# Editing a minibinder against mitochondrial protein preY

The starting design is a 91-residue, four-helix minibinder, and its target is the mitochondrial protein preY from Peronosporaceae.

Target: MSSLRGALRPALRALQSSTTSSAPLTLRSMSSASSSRFDRSAKLADESIMEHLVCPISKHPLRYDAERGSLVCDEINVEYPIWQGIPMLVPSEGRIINNDQH

Starting design: MEKLVRMFVFLSEELVEVYKESKKEFEEDLEEFGKVMENLIRLLAKEESEKMQDLFFIIENYYYALKNTKSLKVIASFIKKMVKQLKEVLN

Computed backbone of the complex, before any changes:
């Protein structure tokens, strides 16, 4: 099937018109309350993507912690879950890491 | 609402084809694509059915993944994966 190459942006604008909402995206504050989406056995499908990712909040690099099954932003001590091999970089899904070894 | 998501899936597939032809055009089209994702997230957040909540979860997760990725190649790969997952829910 041929691409909509020259018409993609007009088609995207038409869809945007059909879906336009005046409400802003609401970002929820992070909480120390755990999210049910964290799973210690979760694995990142492709670890090579790590060099291309940033923390959604701090914009600092992320570290993949395979033992925790999560991506960690050491700058703000927050971790993000992995879902079906893809990082969940949603700010509201972030969990503050509480470590007794502080 | 399902009809809008099916149109979004179609346009997402076309966007992946744009990546194969021109990285510059892909990057430019991504700006408008992101706005569409934002609008769909807002609309789907109001839906209560399990199917619509599944679509919401997928689109929101990929929206933030795309937003926090600095490589067009990785962005294109994520869009391809998002399309597959959305189709599974829609079928």
């Amino acid at each position: 099937m041929s691409s909509l190459r020259g018409a993609l942006r007009p088609a995207l604008r038409a869809l945007q018109s059909s879906t336009t909402s005046s409400a802003p995206l609401t970002l929820r504050s992070m909480s120390s309350a755990s999210s049910s989406r964290f799973d210690r056995s979760a694995k990142l499908a492709d670890e090579s993507i790590m060099e291309h990712l940033v923390c959604p909040i701090s914009k600092h690099p992320l570290r993949y912690d395979a033992e925790r099954g999560s991506l960690v932003c050491d700058e703000i001590n927050v971790e993000y879950p992995i879902w079906q091999g893809i990082p969940m970089l949603v700010p509201s899904e972030g969990r503050i890491i509480n470590n007794d070894q502080h | 609402m399902e009809k809008l998501v099916r149109m979004f899936v179609f346009l997402s597939e076309e966007l992946v084809e744009v990546y194969k032809e021109s990285k510059k055009e892909f990057e430019e089209d991504l700006e408008e694509f992101g706005k569409v994702m934002e609008n769909l997230i807002r609309l789907l957040a109001k839906e209560e059915s399990e199917k619509m909540q599944d679509l919401f979860f997928i689109i929101e997760n990929y929206y933030y993944a795309l937003k926090n990725t600095k490589s067009l190649k990785v962005i294109a790969s994520f869009i391809k994966k998002m399309v597959k997952q959305l189709k599974e829910v829609l079928n």

All structures and outcomes here are computed rather than measured, with effects on binding inferred from how well each predicted complex fits together.

Binder helices 1 and 2 cradle the target's N-terminal helix. The binder's Leu11, Leu15 and Val36 meet a nonpolar stripe formed by target Leu8, Ala11, Leu12 and Leu15, while acidic side chains pair with target Arg5, Arg9 and Arg13. Helices 3 and 4 and their connecting loop cover a second surface, comprising target Ile49 to Lys59 and the stretch from Trp83 to Pro91.

Each mutant is built on the parent sequence, meaning the best design up to that point. Edits always refer to the binder.

## The nonpolar stripe and the surface around target Trp83

With L15F+E60L, predicted binding comes out far weaker than for the parent sequence. Binder Leu15 in helix 1 rests against target Leu8, and Glu60 in helix 3 only grazes target Val90. The mutant cannot be placed reliably, so its contacts are unknown. A bulky ring may crowd the stripe, but the loss of the acid could also matter.

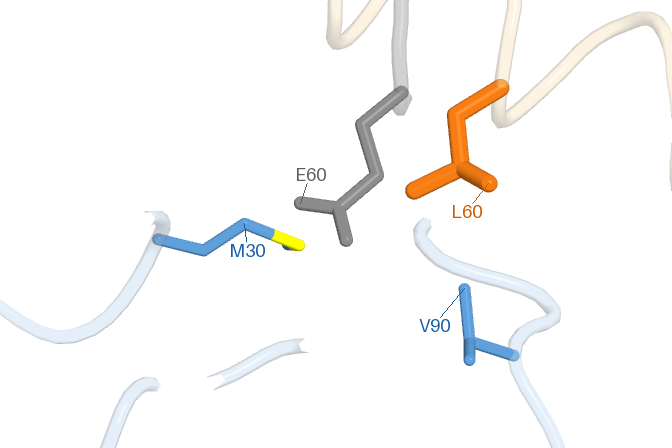
E60L near target Met30 and Val90, with the old side chain gray, the new one orange and target residues blue. In every panel, a dashed line is a polar contact in that particular model; only those that persist from model to model count as bonds in the text.

Against the target, the F57Y+K70H form is predicted to perform worse than the parent sequence. In helix 3, Tyr57 keeps the phenylalanine's contacts with target Arg37, Trp83 and Met88 and adds a hydrogen bond to Arg37. In the loop, His70 preserves the backbone bond to target His52 and the contact with Val54. These contacts do not explain the decline.

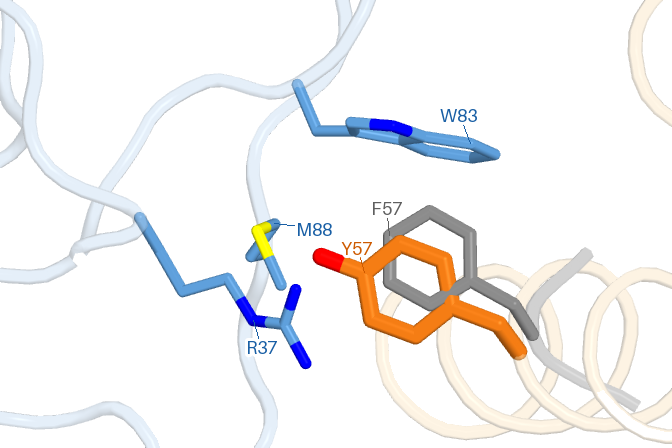
F57Y with target Arg37, Trp83 and Met88.

When A65G+Q85E is introduced, modelled binding is weakened. Ala65 in helix 3 brushes target Pro87 and Leu89, and glycine gives that up. In helix 4, Glu85 stays against target Trp83 but loses the glutamine's hydrogen bond to Gln84. Binder Tyr62 also leaves target Ile86. Glycine's tendency to loosen helices may contribute.

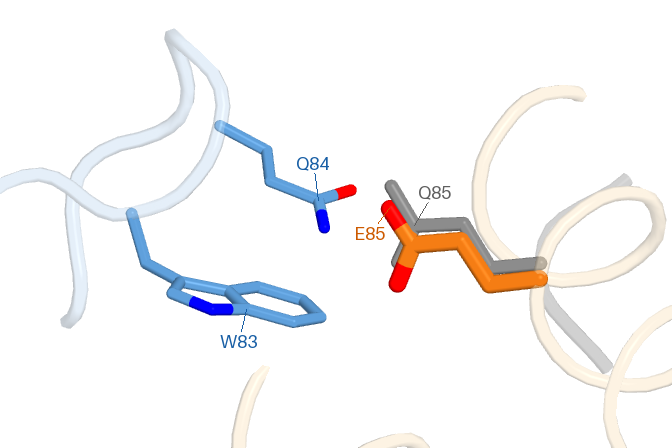
Q85E beside target Trp83 and Gln84.

With E17L+F57M in place, the binder is expected to underperform the parent sequence. Position 17 in helix 1 goes from no lasting contact to a faint one with target Ser2. Met57 reaches target Arg37 and Trp83 but misses Met88, suggesting that a flexible chain fills this site less well than a ring. The salt bridge from binder Glu21 to target Arg5 also disappears.

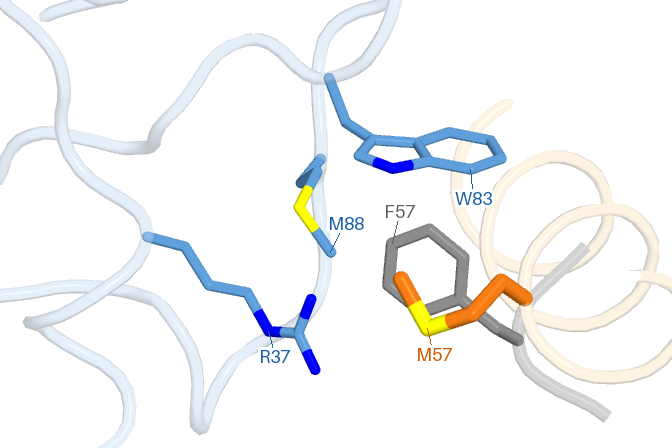
F57M with target Arg37, Trp83 and Met88.

## Helix 2 and the target backbone near Pro87

With V36I+A65N+T69S, predicted binding comes out stronger than for the parent sequence. Ile36 meets the same target Leu12, Leu15 and Gln16 as valine. Asn65 turns a glancing contact into a hydrogen bond with the backbone of target Pro87, whereas Ser69 in the loop sits more loosely on target Leu53 than threonine did. Binder Phe78 gains target Leu53 and Pro87, although helix 2 loses some contact with the stripe. The second surface may be better seated, but no edit can be credited alone. All three are carried forward.

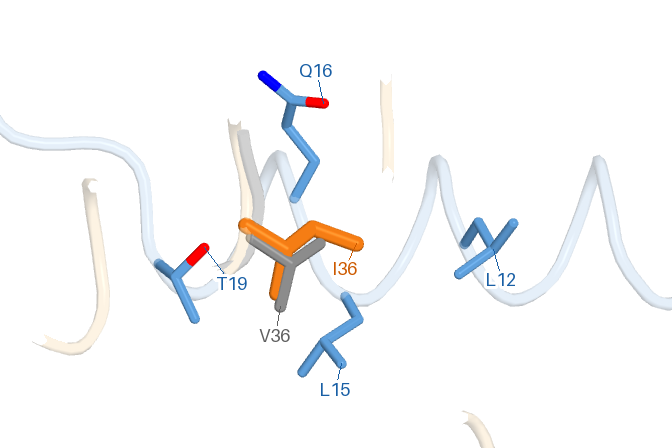
V36I among target Leu12, Leu15, Gln16 and Thr19.

The E17D+A45V form performs on a par with the parent sequence in the prediction. Asp17 just reaches target Arg5, and Val45 in helix 2 meets target Arg28, where alanine made no lasting contact. These peripheral additions seem to count for little, and neither is kept.

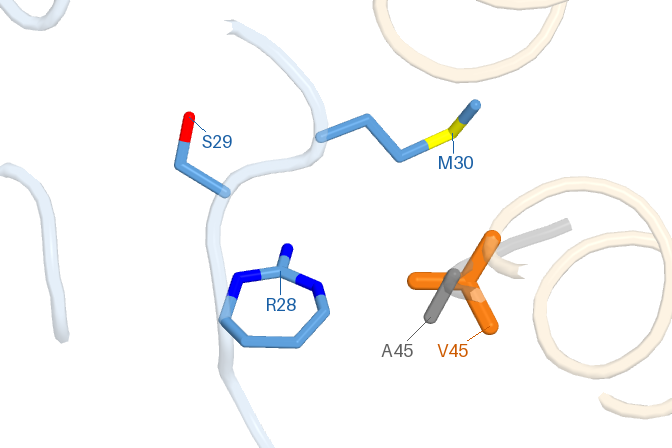
A45V near target Arg28, Ser29 and Met30.

When E32L+E60M+S69R is introduced, computed binding is severely weakened. In the parent sequence, binder Glu32 and Glu60 form salt bridges with target Arg13 and Arg28, and Ser69 lies lightly against target His52 and Leu53. No dependable arrangement emerges for the mutant. Removing acids and adding an arginine plausibly suits this arginine-rich target poorly.

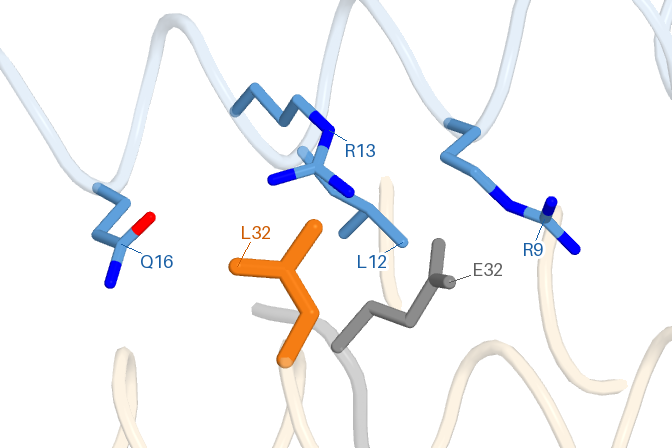
E32L with target Arg9, Leu12, Arg13 and Gln16.

With L11N+F57Y in place, the modelled binder falls far short of the parent sequence. Binder Leu11 nestles among target Leu8, Ala11, Leu12 and Leu15, whereas asparagine only skims the stripe. Tyr57 retains target Arg37 but loses Trp83 and Met88. A polar amide is a poor match for leucines, though with both surfaces disturbed the cost cannot be divided.

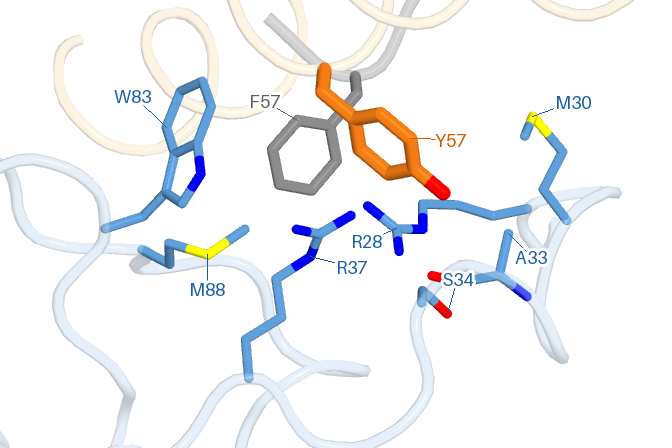
F57Y and its target surroundings, including Arg37, Trp83 and Met88.

## The loop at target His52 and the patch around Met88

With E17L+K70A+Q85N, predicted binding comes out far weaker than for the parent sequence. Leu17 stays clear of the target. Ala70 keeps the backbone bond to target His52 but loses the lysine's packing against His52 and Val54. Asn85 remains on target Trp83 without the hydrogen bond to Gln84. The lysine's long carbon chain may supply useful cover that alanine cannot.

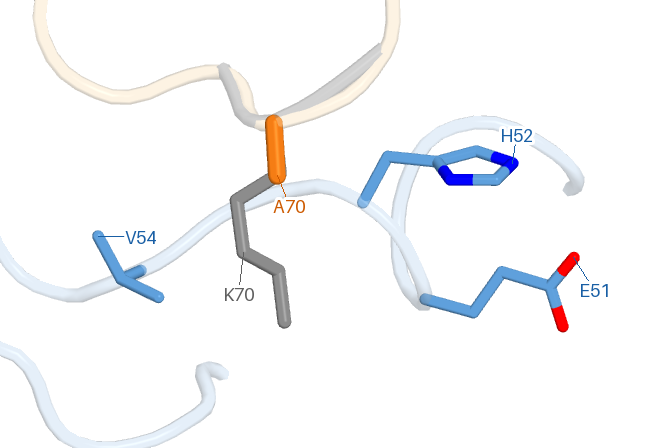
K70A beside target Glu51, His52 and Val54.

Against the target, the E32D+N61M form is predicted to perform better than the parent sequence. Asp32 keeps the salt bridge to target Arg13 and now lies against Leu12. In helix 3, Asn61 reached only target Met88, while methionine also spans Trp83 and Ile86, a good chemical match for this nonpolar patch. Binder Asn39 and Asn65 gain hydrogen bonds to the backbone of target Gln16 and Leu89, respectively. Either edit could be responsible, and both join the parent sequence.

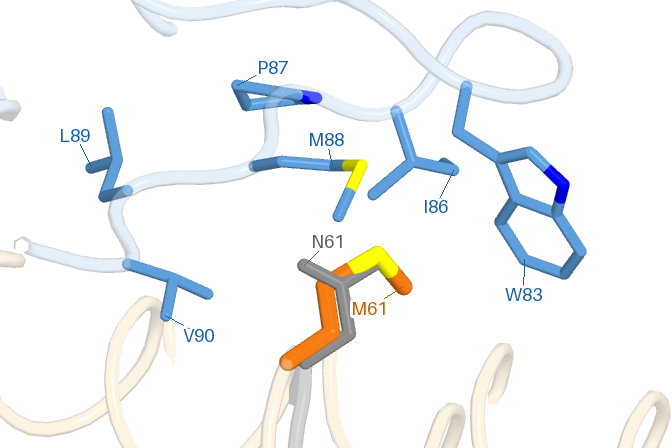
N61M with target Trp83, Ile86, Met88 and their neighbours.

When R42K+A45E+Q85N is introduced, modelled binding is left essentially unchanged. In helix 2, Lys42 extends the arginine's contact with target Ala23 to Pro24 and Leu25 and bonds to the Ala23 backbone, while Glu45 trades a faint contact with target Thr26 for one with Arg28. Asn85 still rests on target Trp83. The parent sequence stays, and Q85N looks less likely to explain the earlier large drop.

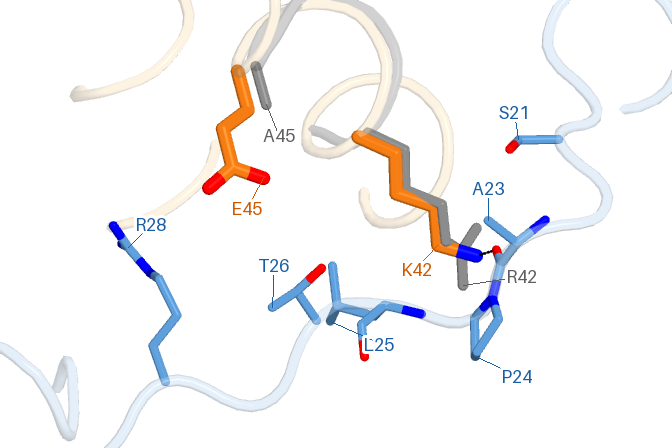
R42K and A45E near target Ala23, Pro24, Leu25 and Arg28.

With F57Y+M61N+N65L in place, the binder is expected to underperform the parent sequence by a wide margin. Tyr57 slips off target Trp83 and Met88 and hardly reaches Arg37. Asn61 again meets only target Met88, and Leu65 replaces hydrogen bonds to target Pro87 and Leu89 with nonpolar contact. Uncovering the Trp83 patch is a likely cause. Every mutant carrying Tyr57 has fared worse, though always alongside other edits.

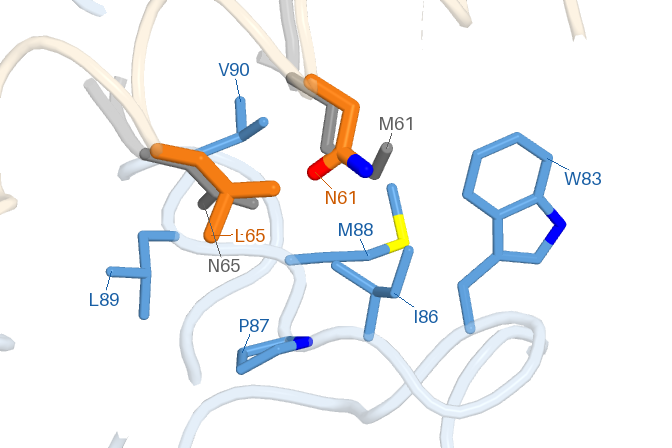
M61N and N65L along the target stretch from Trp83 to Val90.

With Q53R+N65L+S69T, predicted binding comes out about equal to that of the parent sequence, which is retained. Binder position 53 in helix 3 stays off the target. Leu65 again lies against target Pro87 and Leu89, and Thr69 settles onto target Leu53. Asn65's hydrogen bonds therefore seem replaceable, which points toward positions 57 and 61 in the preceding mutant.

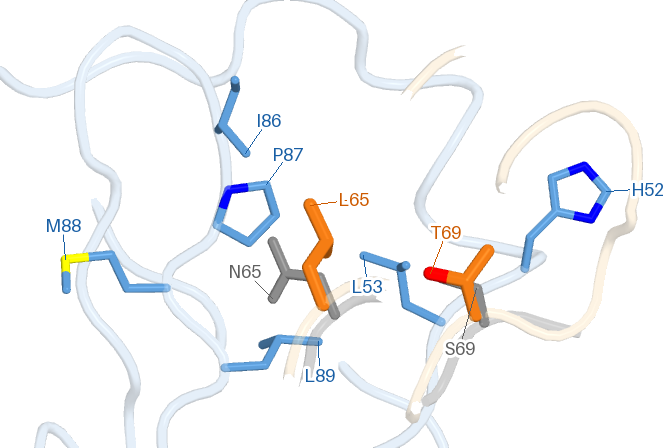
N65L and S69T with target His52, Leu53, Pro87 and Leu89.

## Polar contacts at target Lys59 and Thr19

The F33L+N68D+K81N form performs far worse than the parent sequence in the prediction. Binder Phe33 in helix 2 grazes target Leu12, and Lys81 in helix 4 leans on target Ile86. Asn68, at the end of helix 3, bonds backbone to backbone with target Val54, touches Pro56 and hydrogen-bonds to Lys59. Aspartate might be expected to suit that lysine, but the mutant has no trustworthy placement, so the cause remains open.

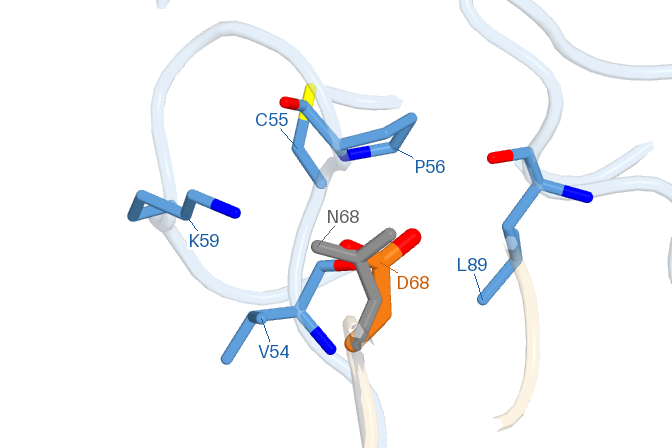
N68D laid onto the earlier design's pose, near target Val54, Pro56 and Lys59.

When K35E+N39H+N68M is introduced, computed binding is weakened. In helix 2, position 35 shifts from target Gln16 to Leu12, and His39 touches target Leu15 and Gln16 without the asparagine's hydrogen bonds to Gln16 and Thr19. Met68 keeps the backbone bond to target Val54 and reaches Leu89, but no longer hydrogen-bonds to Lys59. Binder Leu11 and Leu15 also loosen from the stripe. The new packing apparently fails to repay these losses.

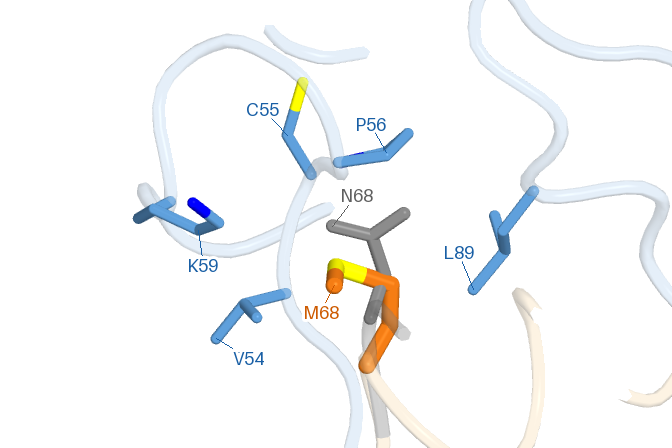
N68M with target Val54, Pro56, Lys59 and Leu89.

With I36V+E48D in place, the modelled binder appears to match the parent sequence. Val36 covers target Leu12, Leu15 and Gln16 just as isoleucine does, and loop position 48 stays away from the target with either acid. This suggests that V36I contributed little to the earlier gain. The parent sequence keeps Ile36.

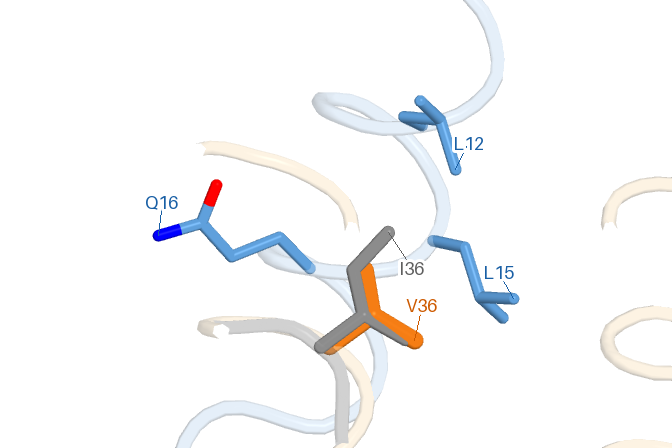
I36V against target Leu12, Leu15 and Gln16.

With N39F+F57E, predicted binding comes out weaker than for the parent sequence. Phe39 contacts target Leu12, Gln16 and Thr19, but its ring cannot make the asparagine's hydrogen bonds. Glu57 forms a salt bridge with target Arg37 while abandoning Trp83 and Met88. As with His39, binder Leu11 loses much of its hold on the stripe, so a ring at position 39 may displace the target helix.

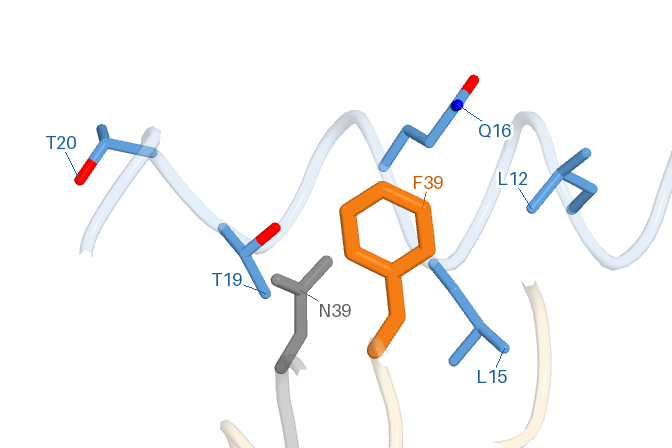
N39F among target Leu12, Leu15, Gln16, Thr19 and Thr20.

## Helix 4 and the edges of the interface

Against the target, the E17K+V74A form is predicted to perform worse than the parent sequence. Lys17 loses the glutamate's faint contact with target Arg5 and puts a like charge nearby. In helix 4, Ala74 still meets target His52 but no longer reaches Ile49 as valine does. Some packing along the stripe also fades. Either repulsion or a gap beside Ile49 could contribute.

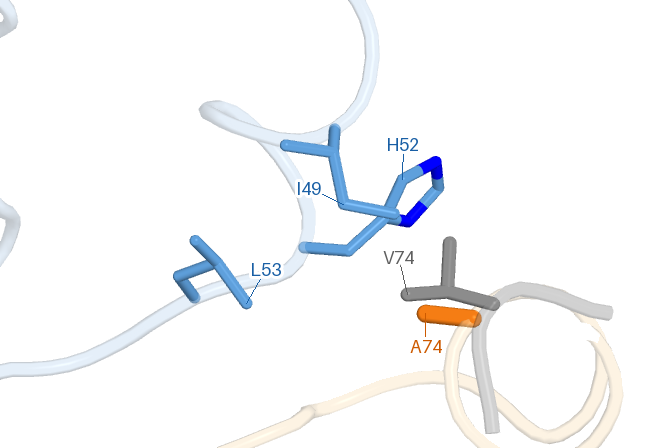
V74A with target Ile49, His52 and Leu53.

When M7T+S71K is introduced, modelled binding is left essentially unchanged. Thr7 in helix 1 rests against target Leu15, which methionine only brushed, and Lys71 in the loop lies against target His52 as serine did. Both positions seem tolerant, and the parent sequence stands.

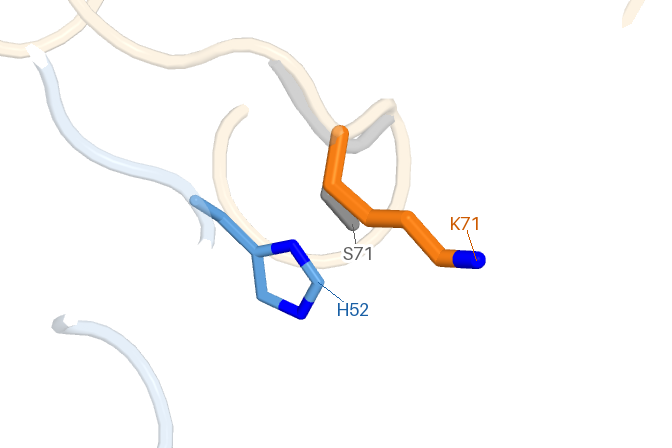
S71K beside target His52.

## What the target wants from a binder

The best design overall carries E32D+V36I+N61M+A65N+T69S. Its interface is modelled with confidence, and its predicted binding is far better than that of the starting design.

Final design: MEKLVRMFVFLSEELVEVYKESKKEFEEDLEDFGKIMENLIRLLAKEESEKMQDLFFIIEMYYYNLKNSKSLKVIASFIKKMVKQLKEVLN

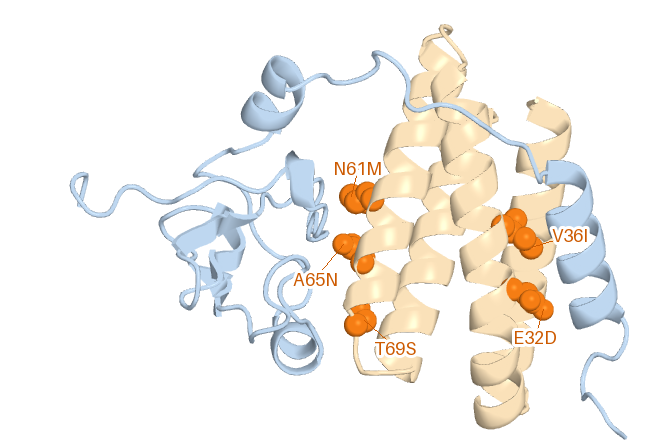
The whole final complex, with the target pale blue, the binder pale orange and side chains that differ from the start as orange spheres.

Because edits were made in groups, preferences at individual positions are inferences. Along the target's N-terminal helix, the predictions favor aliphatic side chains on the leucine stripe: leucine at binder positions 11 and 15, and valine or isoleucine at 36. Acids at binder positions 14, 21, 29 and 32 pair with target Arg5, Arg9 and Arg13, and binder Asn39 supplies a small amide for hydrogen bonds to target Gln16 and Thr19.

On the second surface, the predictions favor binder Phe57 and Met61 over the nonpolar patch around target Trp83 and Met88. Position 65 accepts asparagine or leucine beside target Pro87 and Leu89. Binder Asn68 and Lys70 hold the target backbone at Val54 and His52 while adding side-chain contact, and binder Val74 and Phe78 cover target Ile49.

The predictions argue against a polar residue at binder position 11, rings at 39, and tyrosine, methionine or glutamate at 57. They also disfavor shrinking 65 to glycine, shrinking 70 or 74 to alanine, and replacing acids that face the target's arginines with nonpolar residues. Extra contacts at the rim, such as those from binder positions 42 and 45, bring no predicted benefit.